# Reading the interface between a minibinder and cytidylate kinase

The target is an archaeal cytidylate kinase: MLGKAIAISGPPGAGTTTIARALAERLGLKYANAGTIFRDLAKEYGMSLLEFQDYAMKHPEIDKEIDRRSVELLKIGGYVVEGRLAAHMAVIAGLKNVLKVYLKASEDVRAERIAKRENISVEEALRHIKERASKERERYLKIYGIDVDNLMIYDLVIDTTYLTPDVILDVIITFWKGWQCDEKQDKQD

The starting minibinder has 89 residues: GEKDMTIVIPLEDLEKGKDNYVIIIKLKRASEEIRERAVKELIEGIGFGFTAEKKDEKSAKKRAKKIEKILSEFVKPENLEVKILKIKV

Predicted complex (target, then binder):
Amino acid sequence: MLGKAIAISGPPGAGTTTIARALAERLGLKYANAGTIFRDLAKEYGMSLLEFQDYAMKHPEIDKEIDRRSVELLKIGGYVVEGRLAAHMAVIAGLKNVLKVYLKASEDVRAERIAKRENISVEEALRHIKERASKERERYLKIYGIDVDNLMIYDLVIDTTYLTPDVILDVIITFWKGWQCDEKQDKQD
Amino acid sequence: GEKDMTIVIPLEDLEKGKDNYVIIIKLKRASEEIRERAVKELIEGIGFGFTAEKKDEKSAKKRAKKIEKILSEFVKPENLEVKILKIKV
């Protein structure tokens, strides 16, 4: 368990945050995402969260620092790192100790969850999802050279549309216990 | 490079208080192209897929055989495993 880490990703409304936090708790691992890292950086800079938000808007290097910290936590191990690019950054950094999990859900289910959470119509949530997805895909490709819709890098891809959180967690934990880091898989058979 | 990948697909709706089934597909030593195609066929293409009247083990086995047939067109048998997992909701 020490030295392995989990990178977990999913589109908005897939329940990824709920699963990632519960996964960390059940495995006795620490949890991080961009928000938790941002908060830690604010403390390091001696700023309130509001002050640091304003600072970060004027200092784009903060986004790069968040990415660097995410990779470092994955490298150290003992973490569940949730992020849209977490698995991609692990691959780019050449990390072999990171289990890469993607949680997928249908647009309709994600729209329903977002609509309830944000108190808007399902139709409005669906339009926002489609517009945001297109813009984010173009942005990630342009800025990072990463196609976030290409799932070939993941070790475990779960369609969560009809699954409960407990089932999703059981699947991930079962896979995790038997998973032998990327480097060791070449010698398994 | 080649690597292992596991894809987990539920039957459509889960019924509370009853046995339900999910299908687990394991790809061993799969190239990037094979992994990409498998995700496309299984997750993006299932929308045209079989809708069973019953959500029992027999229906899950029938769907698993269909998935195995589809994937066998581009995945070697020794690198493909399709299993059914019984779950409670």
């Amino acid at each position: 368990m020490l030295g392995k880490a989990i990178a977990i990703s999913g589109p908005p409304g897939a329940g990824t945050t709920t699963i990632a936090r519960a996964l960390a708790e059940r495995l006795g691992l620490k949890y991080a995402n961009a928000g938790t890292i941002f908060r830690d950086l604010a403390k390091e800079y001696g700023m309130s969260l509001l002050e640091f938000q304003d600072y970060a808007m004027k200092h784009p290097e903060i986004d790069k620092e968040i990415d660097r910290r995410s990779v470092e936590l994955l490298k150290i191990g003992g973490y569940v790192v949730e992020g849209r690019l977490a698995a991609h950054m692990a691959v780019i950094a050449g990390l072999k100790n990171v289990l890469k999990v993607y949680l997928k859900a249908s647009e309709d289910v994600r729209a329903e969850r977002i609509a309830k959470r944000e108190n808007i119509s399902v139709e409005e949530a669906l339009r926002h999802i489609k517009e945001r997805a297109s813009k984010e895909r173009e942005r990630y490709l342009k800025i990072y050279g990463i196609d976030v819709d290409n799932l070939m890098i993941y070790d475990l891809v779960i369609d969560t549309t009809y699954l409960t959180p407990d089932v999703i967690l059981d699947v991930i934990i079962t896979f995790w216990k038997g998973w032998q880091c990327d480097e060791k898989q070449d010698k398994q058979d | 490079g080649e690597k292992d990948m596991t894809i987990v697909i539920p039957l459509e709706d889960l019924e509370k208080g009853k046995d339900n089934y999910v299908i687990i597909i394991k790809l061993k030593r799969a190239s990037e192209e094979i992994r990409e195609r498998a995700v496309k066929e299984l997750i993006e293409g299932i929308g045209f897929g079989f809708t069973a009247e019953k959500k029992d083990e027999k229906s899950a086995k029938k769907r698993a055989k269909k998935i195995e047939k589809i994937l066998s067109e581009f995945v070697k048998p020794e690198n493909l495993e399709v299993k059914i997992l019984k779950i409670k909701v």

The site centers on the target strand from L156 to D159. The loop from N150 to D155 precedes it, while Y162, L163 and a helix bearing V167, V171 and F175 follow. The binder's first strand pairs with this target strand, and its first helix lies against L151 and M152. Every residue numbered 100 or higher belongs to the target.

All structures here are predicted, and the binding outcomes are computed from them rather than measured. Each candidate is made from the best design so far, the incumbent, and compared with it.

## The paired strand and its flanking loops

The first candidate combines E12->K and D13->M in the loop after the binder's first strand. E12 grazes target Y162, and D13 rests against it. What the pair produces is essentially unaltered predicted binding, so the starting design stays. K12 and M13 repeat the old contacts, suggesting that neither acidic group is essential.

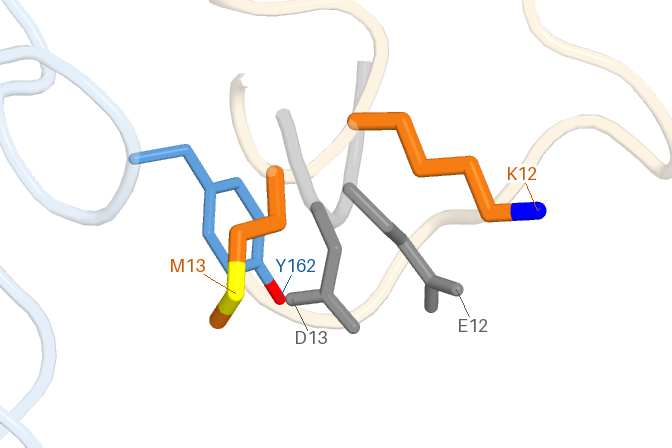
D13->M and E12->K beside target Y162, with old side chains in gray, new ones in orange and the target residue in blue. Dashes in these pictures mark polar contacts in a single prediction; some don't hold up in repeat predictions, and the text doesn't count them.

Next come D4->N, in the binder's opening loop, and I7->M, in its first strand. D4 lightly touches target D155, as I7 does V157. This binder is expected to bind less avidly than the incumbent and is set aside. It has no reliable modelled placement, and such light original contacts do not explain the loss.

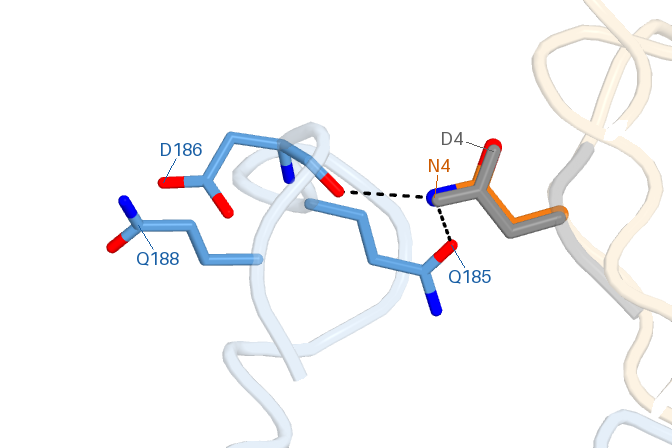
D4->N with target Q185, D186 and Q188.

D13->P changes the loop residue lying against Y162, while V22->L changes a second-strand residue that just reaches L163. The predicted binding call is a large gain, and both mutations are carried forward. P13 still lies against Y162, L22 brushes L163, V167 and V171, and binder I9 now meets D159. Proline may steady the loop, and leucine may better fill the space beside the target helix, but their contributions cannot be separated.

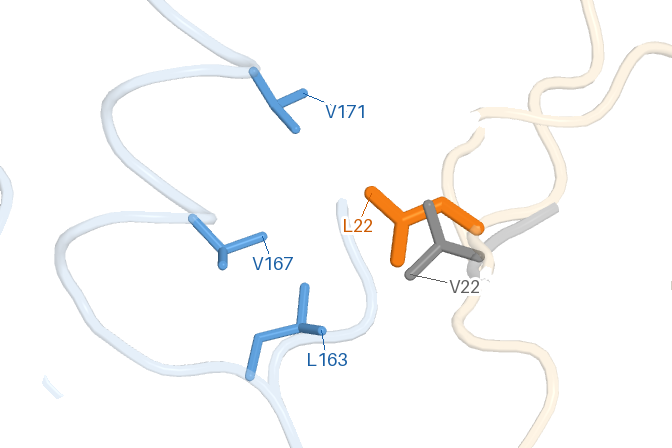
V22->L with target L163, V167 and V171.

M5->F in the first strand and E32->I in the first helix both replace residues that contact target M152. With these mutations, the modelled complex seems far more loosely bound, and the incumbent stays. I32 keeps M152, but F5 shifts to Y154 and V157. Binder E36 gains M152, and F48 gains D159 as I9 loses it. The bulky ring may force a poorer fit, although the loss of glutamate could also matter.

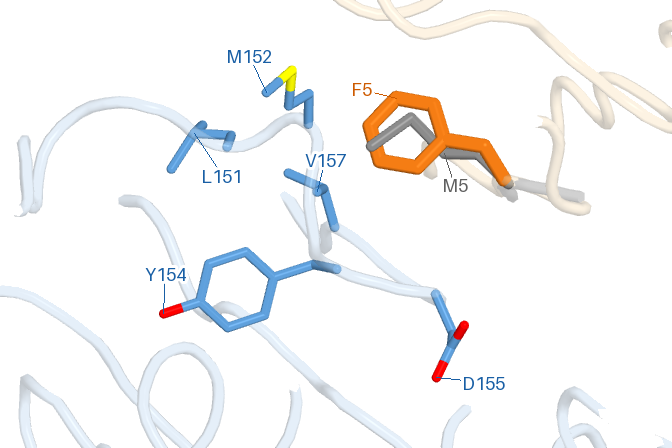
M5->F among target L151, M152, Y154, D155 and V157.

The next candidate carries V8->E and L14->W. V8 makes backbone hydrogen bonds with target V157 and D159 and sits against I158, while the loop residue L14 contacts Y162 and L163. What the pair does, basically, is sharply reduce predicted binding, so it is dropped. No dependable bound arrangement emerges. A charge beside nonpolar I158 could be costly, as could an oversized ring in the loop.

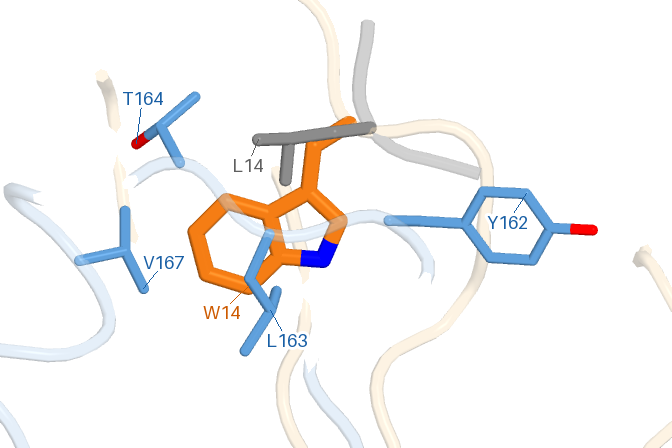
L14->W, laid onto the incumbent's pose, with target Y162, L163, T164 and V167.

## Around target Y162

T51->P alters a binder loop residue that has no consistent target contact at this stage. Relative to the incumbent, it does not appreciably alter the predicted association and is not kept. P51 also lacks a consistent contact, which fits the neutral result.

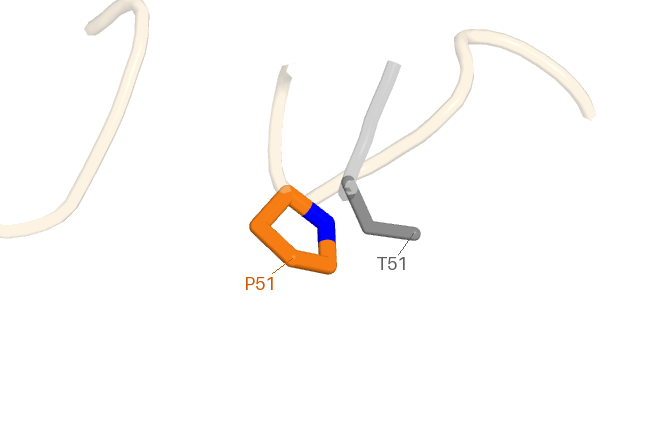
T51->P, with no target residue near enough to draw.

E12->A shortens the loop residue that grazes Y162. What it produces, where the target is concerned, is tighter predicted binding, and this candidate becomes the incumbent. A12 touches Y162 just as lightly, so that contact does not explain the gain. Since lysine here brought no gain alongside D13->M, small size may matter more than removing the negative charge.

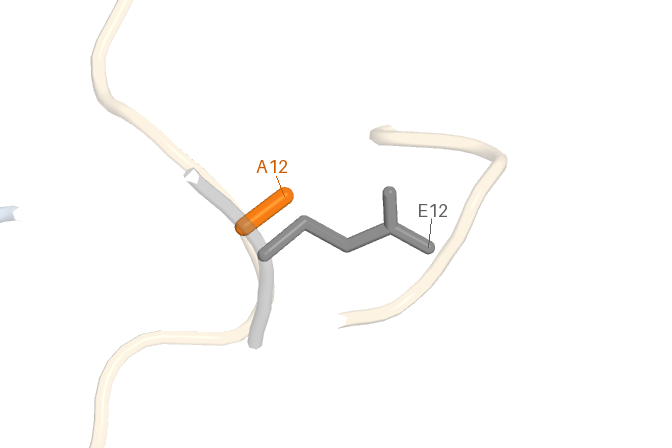
E12->A, with no target residue within drawing range.

P10->K replaces a first-strand residue nestled against target D159, Y162 and L163. The resulting binder is predicted to bind far less avidly than the incumbent, so P10 stays. The variant cannot be placed on the target with confidence. Lysine could in principle pair with D159, but the compact, rigid proline ring probably suits this corner better.

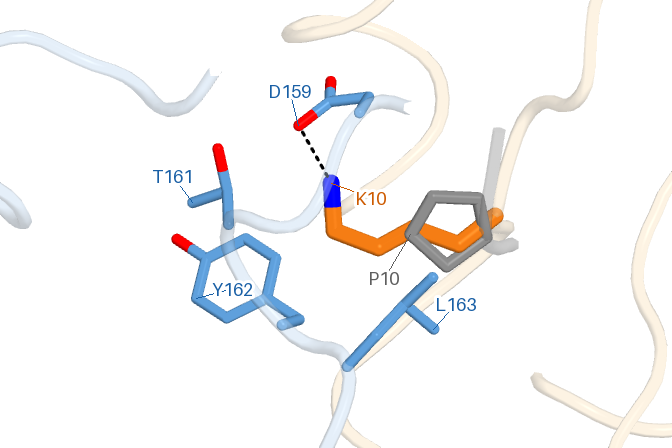
P10->K with target D159, T161, Y162 and L163.

R35->Y comes together with T51->I. From the binder's first helix, R35 lies against M152 and hydrogen-bonds to its backbone; in the current incumbent, T51 both contacts and hydrogen-bonds to Y162. The computed binding call is a loss, and neither mutation is kept. Y35 and I51 retain their partners without the hydrogen bonds. Binder K3 gains a hydrogen bond and packing with I153, while D4 stops packing against Q185. Either missing hydrogen bond could contribute.

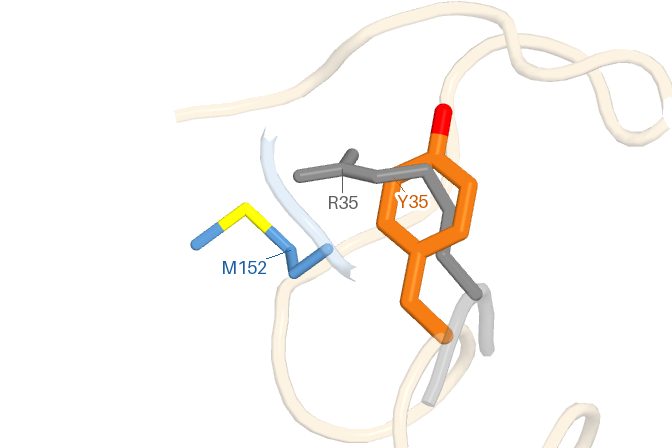
R35->Y beside target M152.

## Around target D155 and L156

D4->S changes a loop residue that now rests against target Q185 and hydrogen-bonds to it through the backbone. With serine, the modelled complex seems about as tightly bound, and the incumbent stays. S4 only skims D155, while binder E36 picks up N150. The Q185 contact therefore appears dispensable.

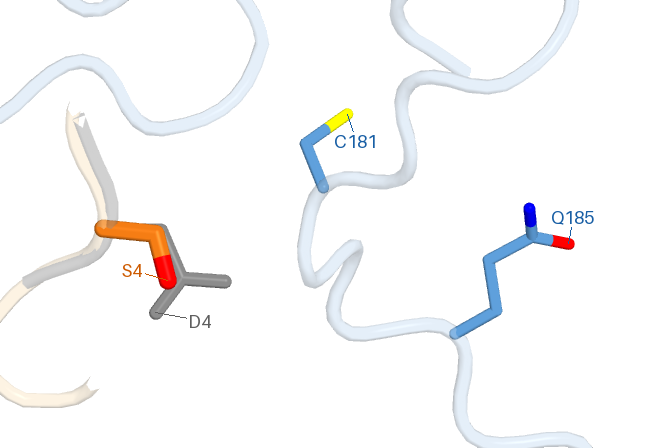
D4->S with target C181 and Q185.

T6->R alters a strand residue that pairs with the backbones of D155 and V157 and leans on L156 and F175. What it does, basically, is greatly reduce predicted binding, so T6 remains. R6 keeps the backbone pairing and F175 but loses L156, and binder K3 now sits near the like-charged target K100. A long, charged side chain probably fits this nonpolar patch poorly, even with the strand pairing intact.

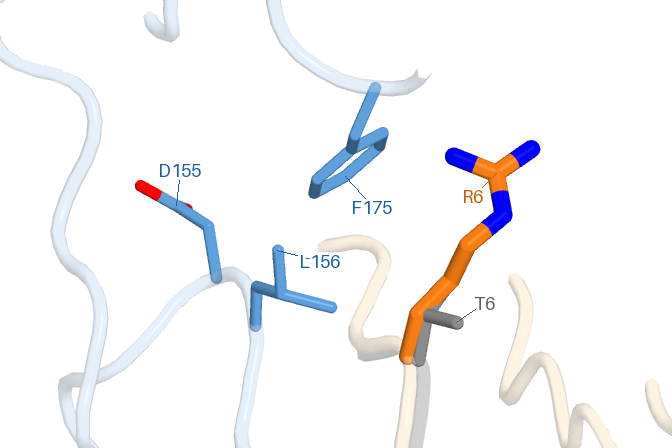
T6->R with target D155, L156 and F175.

M5->L and L14->G act on opposite ends of the site. M5 contacts M152, and L14 now lies against L163 and V167. Relative to the incumbent, the pair weakens the predicted association and is discarded. L5 meets D155 instead, and G14 merely grazes Y162. Binder L22 settles against L163, while R35 loses its packing with M152. Glycine removes a hydrophobic side chain and may loosen the loop, but the changes around M152 could also be responsible.

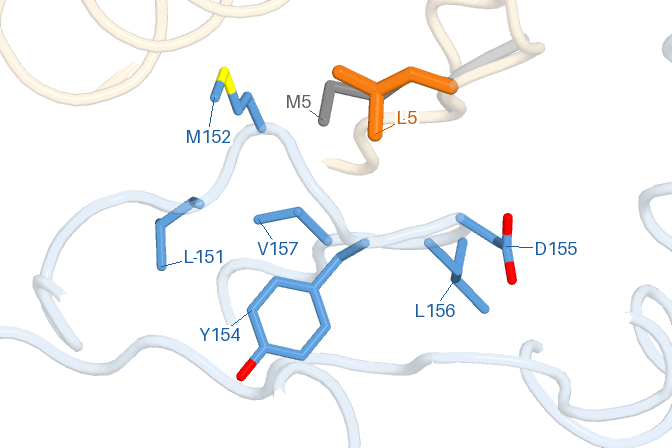
M5->L among target L151, M152, Y154, D155, L156 and V157.

## Along the target strand toward D159

F50->K and T51->P change neighbors in a binder loop. F50 brushes Y162, while T51 contacts it and supplies a hydrogen bond. What the pair produces is tighter predicted binding, and both mutations join the incumbent. K50 has no consistent target contact, and P51 rests against Y162. Binder E36 gains packing and a hydrogen bond with N150, while D4 loses its packing with Q185.

Position 51 evidently can do without its hydrogen bond. Proline alone was neutral in an earlier background, so the gain may reflect lysine, the combination, or the loop's closer engagement with Y162 since then.

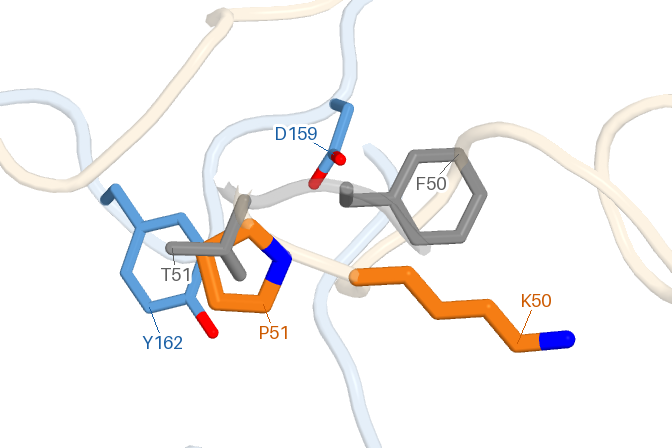
T51->P and F50->K with target D159 and Y162.

T6->V returns to the strand residue that pairs with D155 and V157 and contacts L156 and F175. This binder is expected to bind about as avidly as the incumbent, which stays. V6 preserves all those contacts, and binder K3 adds packing with I153. Valine resembles threonine in shape, so a compact, branched side chain seems more important here than the hydroxyl.

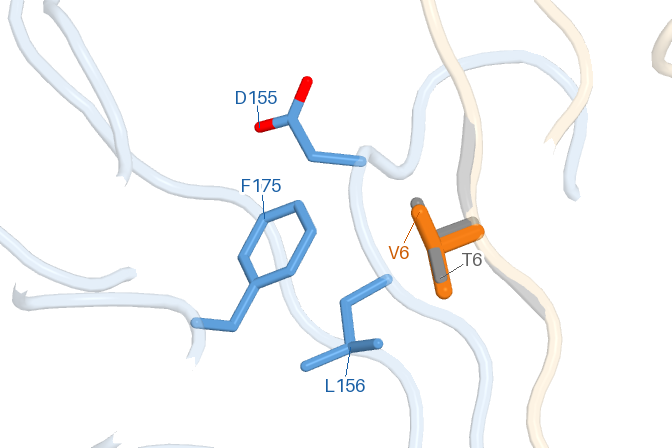
T6->V with target D155, L156 and F175.

Farther along the strand come I7->F and I9->S. I7 just reaches V157, and I9 sits against D159. The predicted binding call is no real change, and neither mutation is kept. F7 engages V157 more fully, while S9 only skims D159. Binder K3 gains I153 and M5 gains Y154, but E36 loses N150 and F48 loses V157. These gains and losses may cancel.

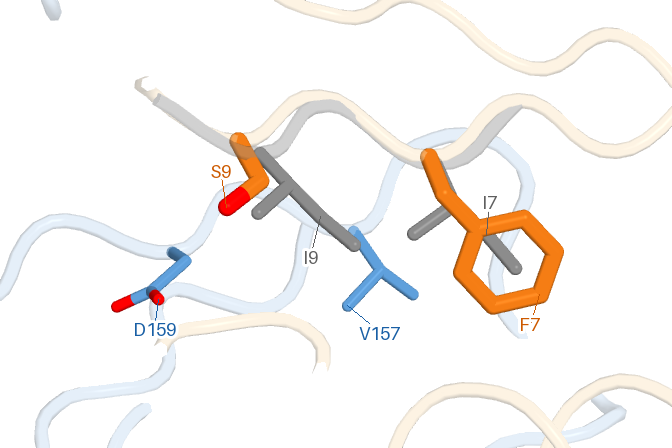
I7->F and I9->S with target V157 and D159.

## The binder helix and the M152 loop

R35->Y now appears alone, replacing the arginine that lies against M152 and hydrogen-bonds to its backbone. With tyrosine, the modelled complex seems much more loosely bound, so R35 stays. Y35 contacts M152 without the hydrogen bond, and binder V39 loses L151, although E32 gains a hydrogen bond to N150. Both candidates carrying Y35 fare poorly, suggesting that arginine's flexible reach to the backbone helps seat the helix.

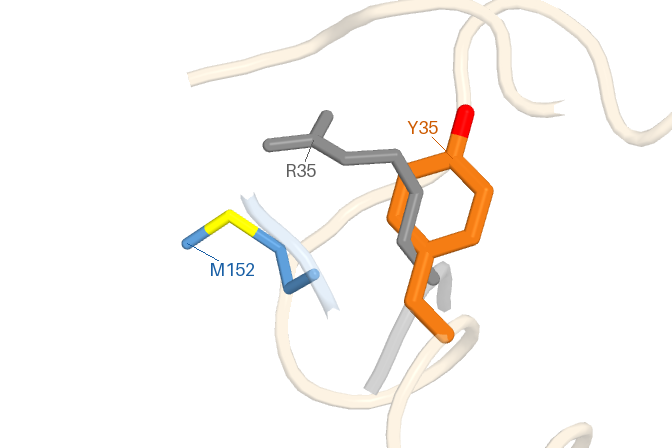
R35->Y next to target M152.

E32->R is paired with G49->D. E32 contacts M152, while the loop residue G49 uses its backbone to hydrogen-bond with D159 and Y162. What the pair does, basically, is reduce predicted binding, and it is set aside. R32 keeps M152, but D49 loses the hydrogen bonds and only grazes Y162. Neighboring F48 comes away from K104 and V157. Aspartate may distort the loop or repel D159, though its effect is not isolated.

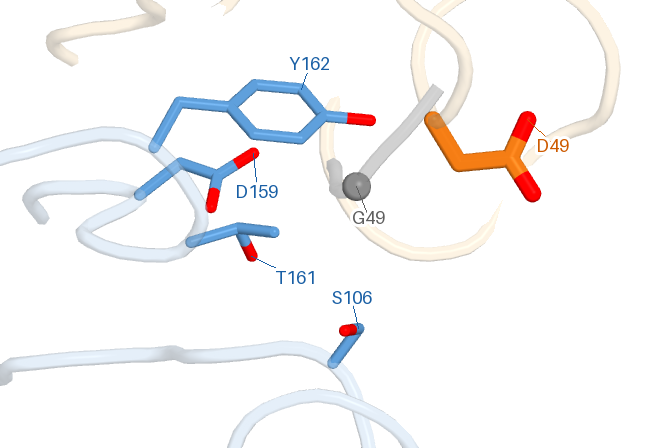
G49->D with target S106, D159, T161 and Y162.

M5->A accompanies E36->W. In this incumbent, M5 lightly touches L151, M152, Y154, D155 and V157, while the helix residue E36 contacts and hydrogen-bonds to N150. Relative to the incumbent, the pair greatly weakens the predicted association and is dropped. W36 keeps the N150 interactions and adds M152, whereas A5 brushes only Y154 and D155. Binder K3 loses its hydrogen bond to Y154 and approaches K100, and F48 loses V157. Alanine may leave a gap, or tryptophan's bulk may shift the binder.

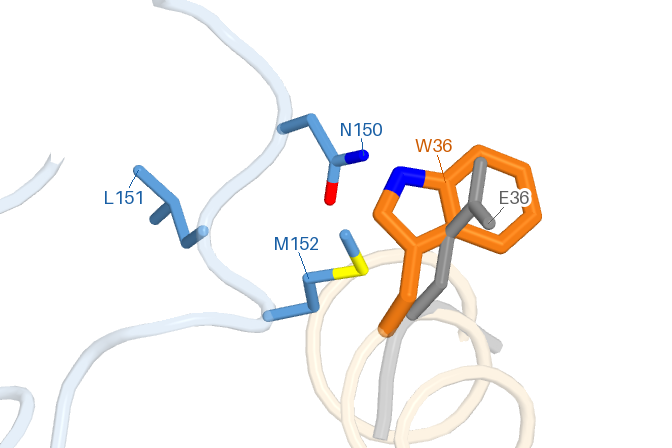
E36->W with target N150, L151 and M152.

## The whole interface

The best design carries E12->A, D13->P, V22->L, F50->K and T51->P. Its interface is confidently modelled, and its predicted binding is far better than that of the start.

Its sequence is: GEKDMTIVIPLAPLEKGKDNYLIIIKLKRASEEIRERAVKELIEGIGFGKPAEKKDEKSAKKRAKKIEKILSEFVKPENLEVKILKIKV

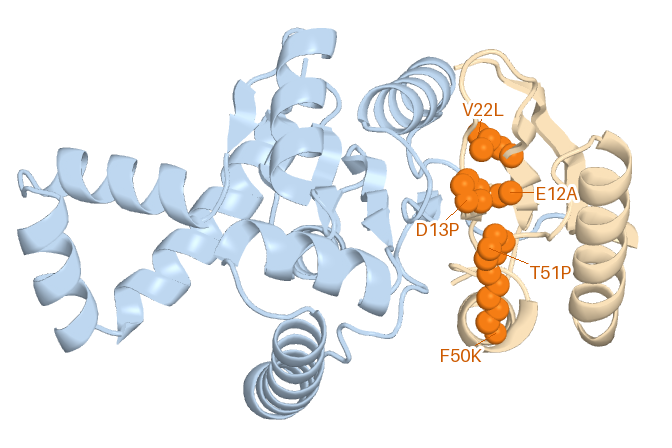
The whole final complex, with the target in pale blue, the binder in pale orange and side chains that differ from the start as orange spheres.

Against this target, the predictions favor a binder strand that pairs with D155, V157 and D159 through positions 6 and 8. Position 6 suits compact threonine or valine against L156 and F175, position 8 holds nonpolar valine against I158, and position 10 suits proline. Nearby, binder K3 forms a salt bridge with D155.

Around Y162 and the target helix, they favor alanine at 12, proline at 13 and 51, leucine at 14 and 22, and lysine at 50, although only alanine's benefit is isolated. Binder F48 supplies aromatic packing, and G49 brings its backbone close to D159 and Y162. At the other end, they favor arginine at 35 for the M152 backbone, supported by V39 against L151 and E36 at N150, with methionine retained at 5.

The clearest things to avoid are arginine at 6, lysine at 10 and tyrosine at 35. On the less certain evidence of paired mutations, the predictions also disfavor acidic residues at 8 or 49, glycine or tryptophan at 14, replacing M5, and combining D4->N with I7->M.